The target is a thioesterase domain-containing protein from Betaproteobacteria.

Target sequence: MNAMRLAQTLASNPFFQFAKLGTVNKNSEEHLRLGFDSFLKNHIGTLHAGALFTVAQADAHSNLVHALEQHNPGWKVATYTSQIFYERPAKGPVWVNTTAPTLDWEKRVAHTVSTLNSETDEPVAELHIEFRLTQGEL

Starting minibinder sequence: GPIIIKMVFNAAEGRARATVSGDYDVDDAFYIFFAIKPIYRIVADSEEPRTITAVIHDDGTIDIEDETDGRRYRFRLR

This is the structural model for those sequences.
Amino acid sequence: MNAMRLAQTLASNPFFQFAKLGTVNKNSEEHLRLGFDSFLKNHIGTLHAGALFTVAQADAHSNLVHALEQHNPGWKVATYTSQIFYERPAKGPVWVNTTAPTLDWEKRVAHTVSTLNSETDEPVAELHIEFRLTQGEL
Amino acid sequence: GPIIIKMVFNAAEGRARATVSGDYDVDDAFYIFFAIKPIYRIVADSEEPRTITAVIHDDGTIDIEDETDGRRYRFRLR
Repeated sequence: MNAMRLAQTLASNPFFQFAKLGTVNKNSEEHLRLGFDSFLKNHIGTLHAGALFTVAQADAHSNLVHALEQHNPGWKVATYTSQIFYERPAKGPVWVNTTAPTLDWEKRVAHTVSTLNSETDEPVAELHIEFRLTQGEL
Repeated sequence: GPIIIKMVFNAAEGRARATVSGDYDVDDAFYIFFAIKPIYRIVADSEEPRTITAVIHDDGTIDIEDETDGRRYRFRLR
């Protein structure tokens, strides 16, 4: 995973600076990490579902943008549809892993899968995104 | 355009599925974060699976419908 991509992700949204989003090394790779601060928790004391979604989505979006910049310059993300599955309550910090994007140039879409994992590497949520791709800036 | 969140929550299994679609960017993370919070509170006490649809409008209004029982809620983020 590209350290510059992670730095750009951390700087891209004031929410992530407010949330003190950081990184952690897992399997010799750097990953986004969401801490367990009280303002990120829901009323039952687990990480807020919205915080989990936004961190995973940011990682997935950044992963795709980086891949496009490297291999398909001039192509951009337009809109997207996502599904997130919350499998276990997040009772501590989580770290994010996102797959390499799968590109379907016939349909002009990209797909990513992100897993949010506990500190003991148990999956707590899984995010699937289909991105619609468009060419050029307007 | 509006951001649409549809959430299906299964309290018996401790699991949920949500879709988020629409034209949004990194600055909308605060709006998405705060919109999911009331949805989660509506479903967290449910004994049965619930389907919730929330629409975040461009003016900052959130319309929430619990499609399971037809209850509707409206919030303003701004």

All structures and binding effects described here are computed predictions, not laboratory measurements.

## Trial 1: G22R

My read on G22R is a probable loss in predicted affinity against the starting design. The binder's G22 sits in a loop, just grazing target T79 and Y80. With arginine there, the binder cannot be placed reliably, so any explanation is tentative: the loop may need glycine's small size or flexibility. The starting design remains the current lead.

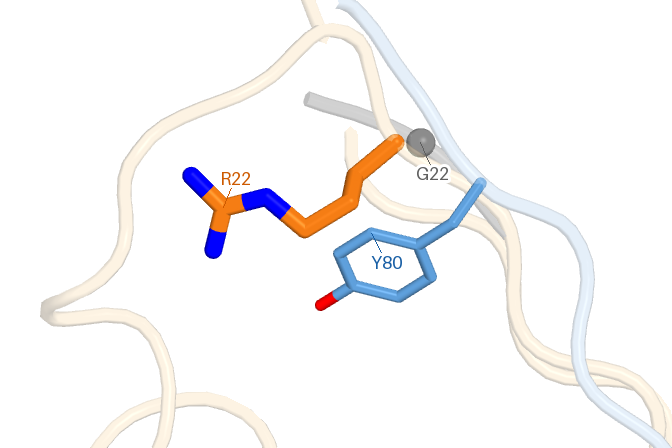
G22R beside target Y80, with the old side chain in gray, the new one in orange and the target's residues in blue. Here and below, any dashes link polar atoms that lie close in one sampled model; the text goes by what most predictions agree on, which may be fewer bonds.

## Trial 2: F30E

Binding-wise, the F30E variant is predicted to be greatly improved. Both side chains rest against target F15 from the binder's first helix. The differences lie elsewhere: binder Y24 gains hydrogen bonds to the backbone of target Y80 and S82 while leaving Q57, and binder V20 loses one bond to target S82. A polar residue at position 30 may let the binder seat itself better. F30E is carried forward.

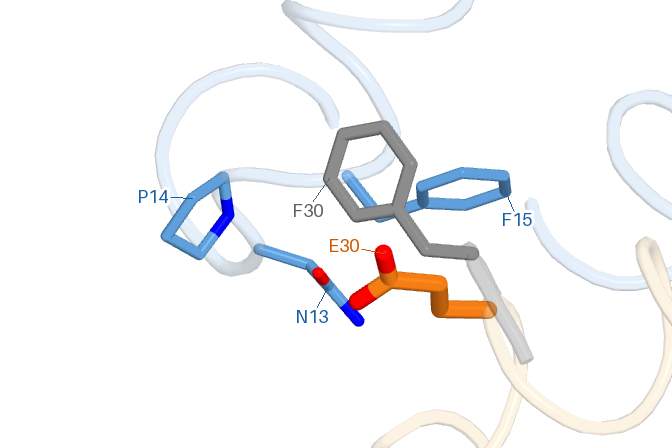
F30E with target N13, P14 and F15.

## Trial 3: Y24F

The predicted annotation for Y24F is strongly affinity-reducing. The mutation removes only a hydroxyl from this binder loop residue. The ring still meets target Y80, but the hydrogen bonds to target S82 disappear, as does the backbone pairing with Y80. The hydroxyl probably helps hold the loop in place, and the current lead keeps it.

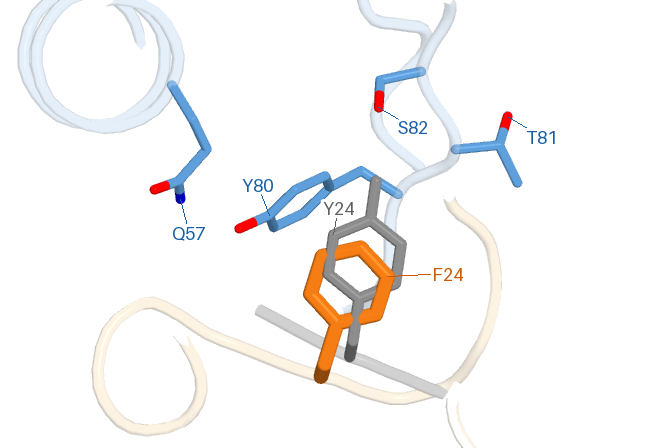
Y24F among target Q57, Y80, T81 and S82.

## Trial 4: E30K and I36L

For E30K with I36L, the computed binding call is improved relative to the current lead. Both helix positions keep their target partners: F15 for position 30, and A49, G50 and F53 for position 36. Binder M7 now reaches target Y86, and binder F33 reaches target L40. Neither mutation can be credited alone, though position 30 evidently accepts either charge. Both are carried forward.

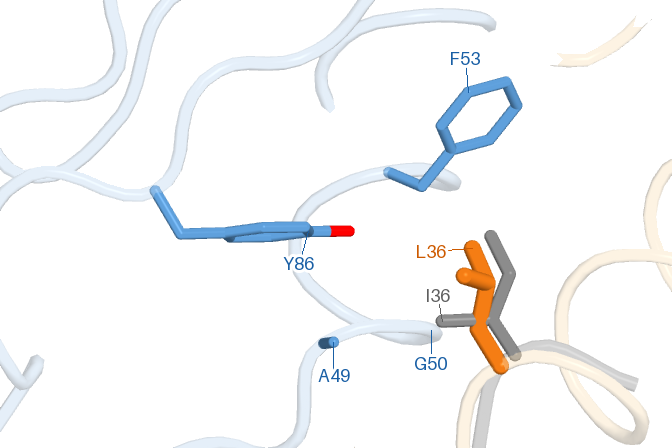
I36L with target A49, G50, F53 and Y86.

## Trial 5: A29L

Following A29L, predicted affinity stays about level with the current lead. On the binder's helix, alanine only brushes the target, whereas leucine reaches its F16, F53 and Q57. However, binder Y24 and V26 each lose a hydrogen bond, which may cancel the benefit of filling that space. The mutation is not kept.

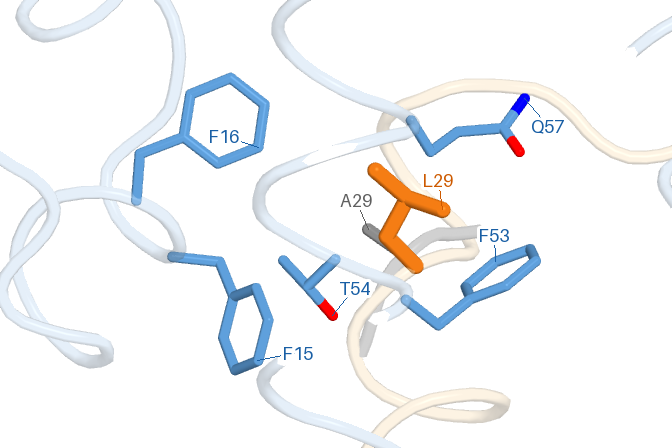
A29L among target F15, F16, F53, T54 and Q57.

## Trial 6: S21P, D27L and F34L

I read S21P, D27L and F34L together as a probable large loss in predicted affinity. Binder S21 and D27 have little contact with the target, while F34 lies against target F15 and F18. The variant has no dependable bound structure. Proline could disturb the binder's second strand by removing a backbone hydrogen-bond donor, but the three effects cannot be separated. None is kept.

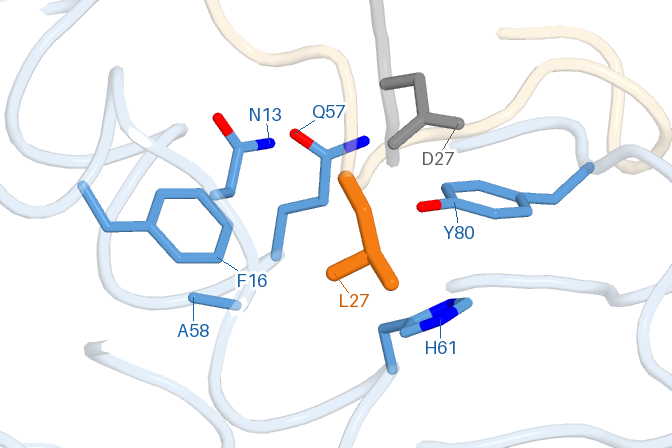
D27L, with the variant laid onto the earlier design's pose, near target N13, F16 and H61.

## Trial 7: D45A

In binding terms, the D45A variant is predicted to be essentially unchanged. The binder's helical D45 hydrogen-bonds to target H43, which alanine hardly reaches. That bond seems to contribute little, perhaps because water can satisfy both partners about as well. The current lead retains D45.

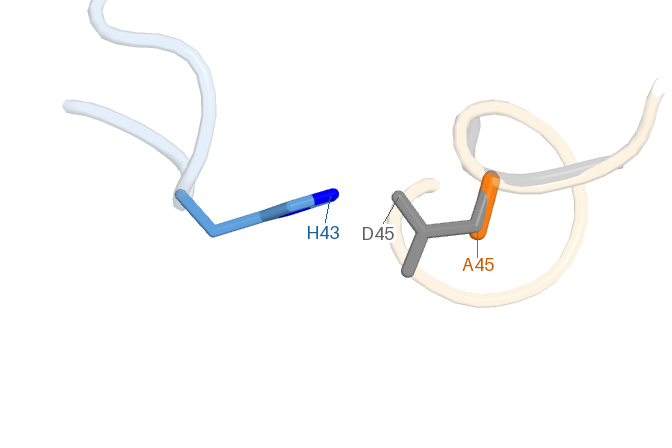
D45A beside target H43.

## Trial 8: V26L

V26L is annotated as affinity-neutral in the prediction. Like valine, leucine at this binder helix position touches target F16 and H61 and makes a backbone hydrogen bond to N13. It adds contact with target Q57 but gives up a backbone bond to Y80, apparently an even trade. The current lead stands.

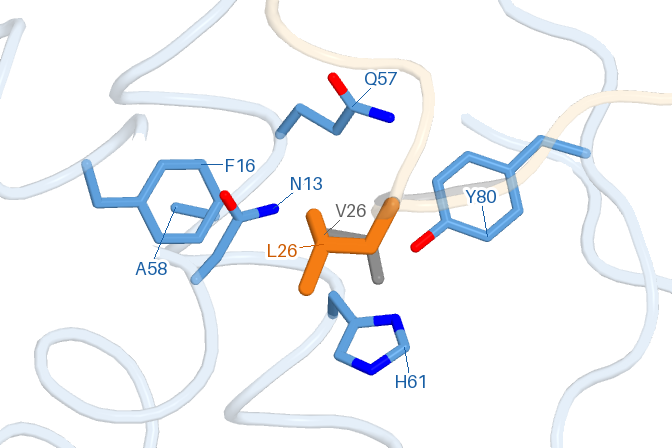
V26L among target N13, F16, Q57, H61 and Y80.

## Trial 9: K30W and F33T

For K30W with F33T, the computed binding call is greatly weakened relative to the current lead. Binder F33 spans target F15, L40, H48, G50 and A51. Threonine keeps only F15 and G50, adding a hydrogen bond to target T54. Meanwhile, binder W30 loses target F15, and the binder's Y24 loop sheds hydrogen bonds. Removing a well-enclosed ring is a plausible cause, though tryptophan may share the blame. Both are dropped.

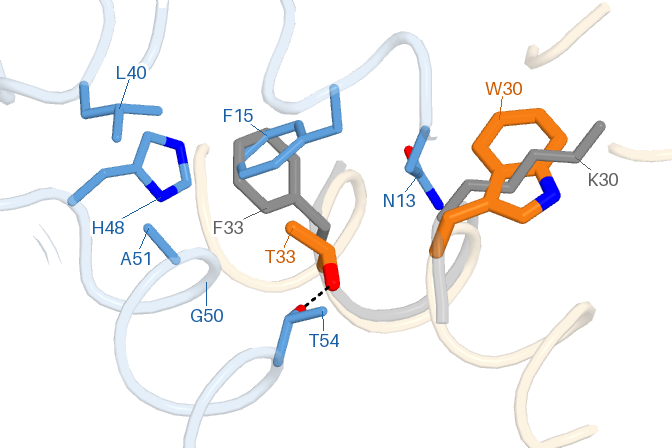
F33T and K30W with target N13, F15, H48, G50 and T54.

## Trial 10: V20I and F34L

My read on V20I with F34L is a probable drop in predicted affinity. On the binder's second strand, I20 preserves valine's contact with target F53 and its backbone pairing with S82. On the helix, L34 makes no lasting contact where phenylalanine meets target F15 and F18. The lost aromatic contact may explain the drop, although neither mutation is isolated. Neither is kept.

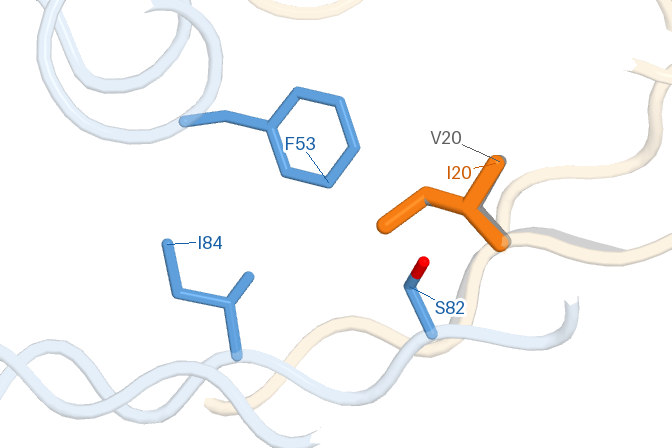
V20I with target F53, S82 and I84.

## Trial 11: A18V

Binding-wise, the A18V variant is modelled as about unchanged. This binder strand position pairs with target I84 through the backbone, whichever side chain it carries. Valine adds contact with target I84 and Y86, but binder M7, T19 and L36 each lose a contact, possibly offsetting the gain. A18 stays.

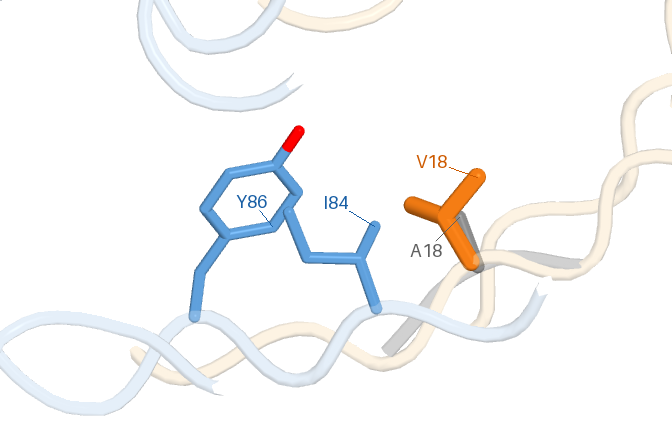
A18V beside target I84 and Y86.

## Trial 12: Y24I and F33K

The predicted annotation for Y24I with F33K is strongly affinity-reducing. No trustworthy complex emerges, so only the old contacts can guide us. Isoleucine cannot reproduce binder Y24's side-chain hydrogen bonds to target S82, and lysine brings a charge to the largely nonpolar site around target F15, G50 and A51. Either could be costly, and both are discarded.

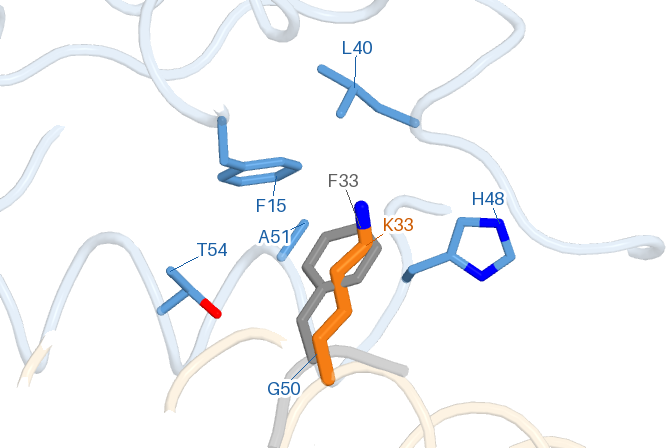
F33K among target F15, L40, H48, G50 and A51.

## Trial 13: A16F

For A16F, the computed binding call is much weaker than the current lead. Both residues lean on target Y86 from the binder's second strand and pair with its backbone, so the contacts do not explain the loss. A bulky ring may simply fit poorly here. A16 is retained.

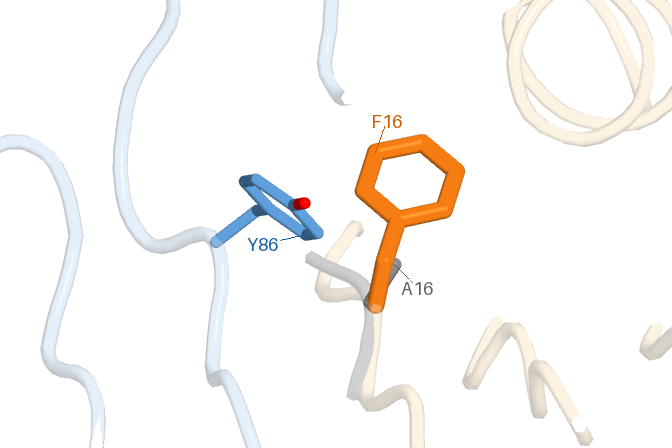
A16F beside target Y86.

## Trial 14: Y24T

Following Y24T, predicted affinity is roughly maintained against the current lead. Threonine loses tyrosine's bonds to target S82 and its backbone pairing with Y80, but stays against Y80 and hydrogen-bonds to that backbone through its own hydroxyl. Set beside Y24F, this suggests that a polar anchor matters more to the binder's loop than a ring. The current lead keeps Y24.

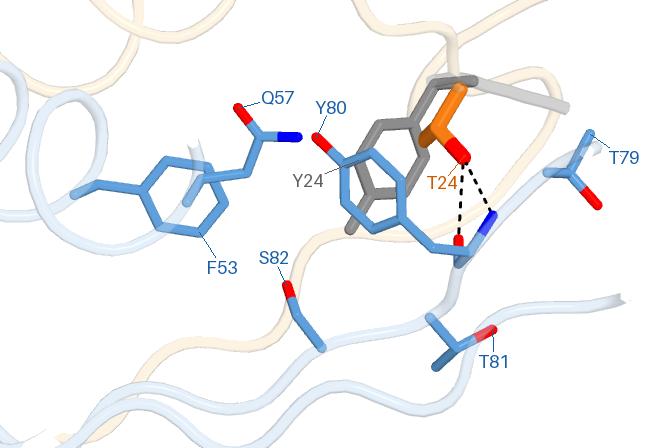
Y24T with target T79, Y80, T81 and S82.

## Trial 15: Y24Q and K30L

With Y24Q and K30L, predicted affinity decreases sharply from the current lead. Binder Q24 engages target Y80 much as threonine does, L30 still touches target F15, and binder F33 loses target L40. These contacts do not readily explain so large a drop. Glutamine's longer, more flexible side chain or a hydrophobic residue at position 30 could be responsible. Neither is kept.

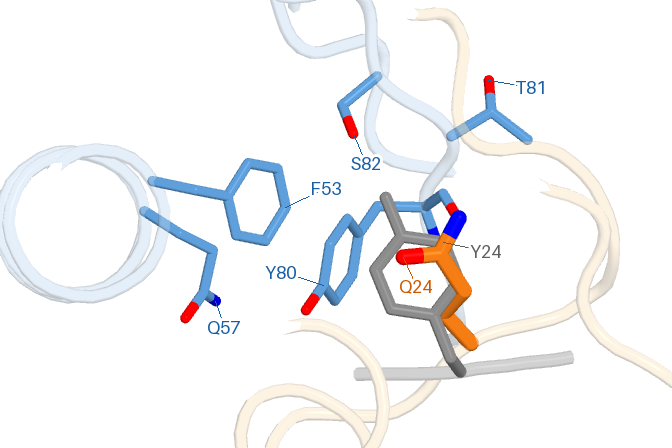
Y24Q among target F53, Q57, Y80, T81 and S82.

## Trial 16: V26L, A29L and F33Y

My read on V26L, A29L and F33Y together is a probable gain in predicted affinity. Binder Y33 keeps most of phenylalanine's contacts, reaches target F18 and hydrogen-bonds to target H48. Binder L29 nestles among target F15, F16, F53 and Q57, while L26 lies against target F16, H61 and Y80.

Each leucine is neutral alone, which makes it tempting to credit tyrosine. However, F33Y is not tested by itself, and the three may cooperate. All enter the current lead.

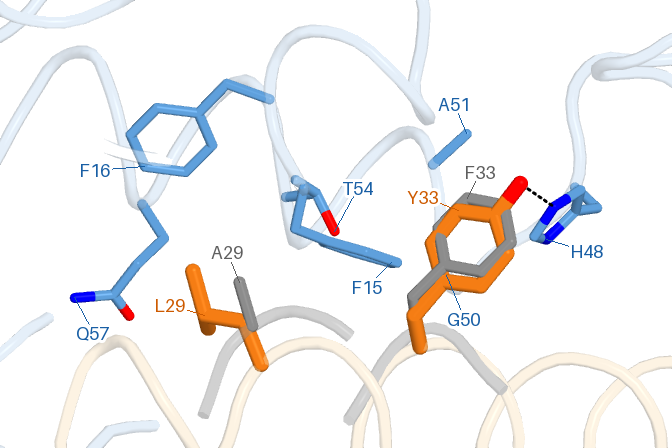
F33Y and A29L with target F15, F16, H48, G50 and Q57.

## Trial 17: L29K

Binding-wise, the L29K variant is predicted to be severely impaired. Lysine keeps target F16 and Q57 but exchanges the rings of F15 and F53 for T54 and A58. Binder Y24 also loses its backbone pairing with target Y80. Burying a charge beside aromatic residues is probably expensive, a cost that neither alanine nor leucine pays. L29 stays.

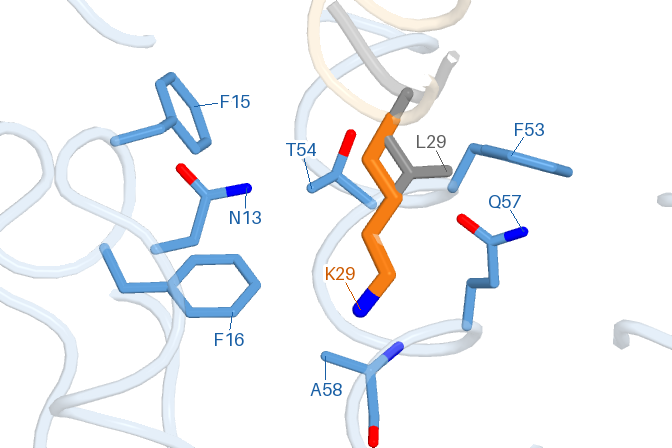
L29K among target F15, F16, F53, T54, Q57 and A58.

## Trial 18: Y40D

The predicted annotation for Y40D is affinity-enhancing. Tyrosine at this binder helix position touches only target A49. Aspartate fits against target N42, H48 and A49, hydrogen-bonding to N42 and the A49 backbone, and binder A44 now meets target I44. A short hydrogen-bond acceptor seems to suit this polar patch and may let the helix approach more closely. Y40D is carried forward.

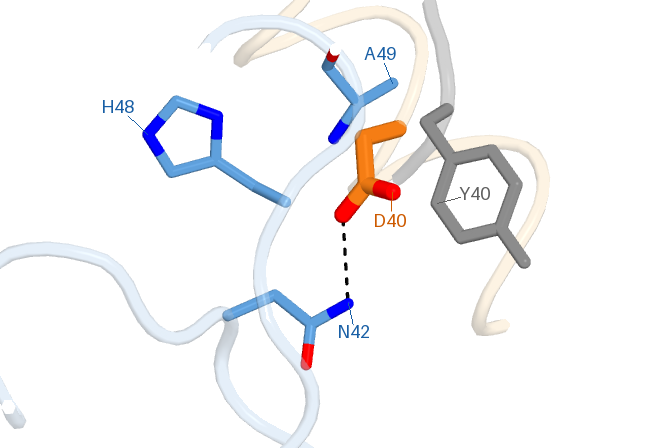
Y40D with target N42, H48 and A49.

## Trial 19: A16F, K37T and R41N

For A16F, K37T and R41N, the computed binding call is greatly weakened relative to the current lead. Binder F16 adds contact with target A49, T37 keeps target H48, and N41 gains a hydrogen bond to target H43. Against that, binder Y33 loses its bond to target H48, and binder M7 leaves target Y86. A16F is the main suspect because it is harmful alone, though the others may contribute. None is kept.

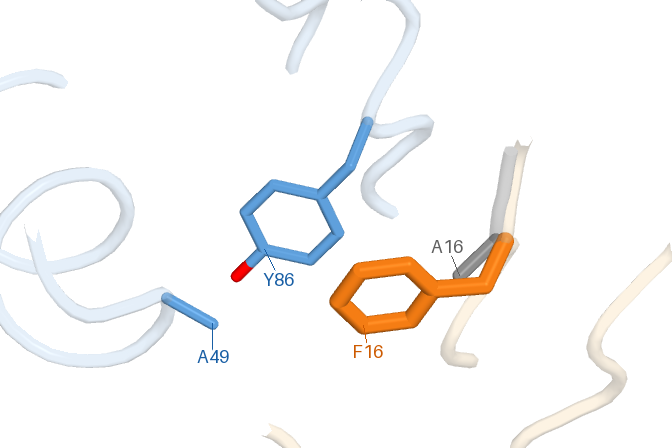
A16F beside target A49 and Y86.

## What the predictions favor

The best design of the series comes from trial 18 and is predicted to bind far better than the start. It carries V26L, A29L, F30K (by way of glutamate), F33Y, I36L and Y40D.

Final sequence: GPIIIKMVFNAAEGRARATVSGDYDLDDLKYIYFALKPIDRIVADSEEPRTITAVIHDDGTIDIEDETDGRRYRFRLR

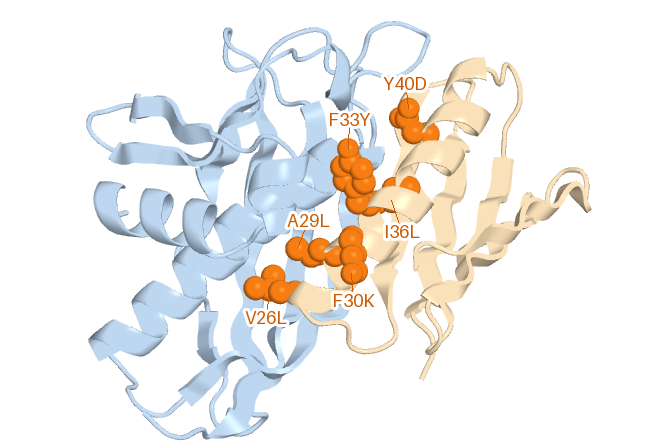
The whole final complex, with the target in pale blue, the binder in pale orange and side chains that differ from the start as orange spheres.

The predictions favor a binder that pairs a strand with the target's strand and lays a helix across the neighboring hydrophobic surface. Binder positions 16, 18 and 20 form backbone hydrogen bonds with target Y86, I84 and S82, respectively. Compact side chains suit them: alanine at 16, alanine or valine at 18, and valine at 20. In the following binder loop, glycine is favored at 22 and a hydroxyl-bearing tyrosine or threonine at 24.

Along the binder's helix, the favored combination has leucines at 26, 29 and 36, together covering target F15, F16, F53 and H61. It also has aromatic residues at 33 and 34, with Y33 hydrogen-bonding to target H48. Binder position 30 does well with either glutamate or lysine, and position 40 favors aspartate facing target N42 and the A49 backbone.

The predictions argue against phenylalanine at binder positions 16 and 24, arginine at 22 and lysine at 29. They also disfavor hydrophobic residues at 30 and loss of the rings at 33 and 34, though much of that evidence comes from combined mutations. Added contacts alone do not ensure better predicted binding, especially when they come at the expense of the hydrogen bonds anchoring the binder's loop.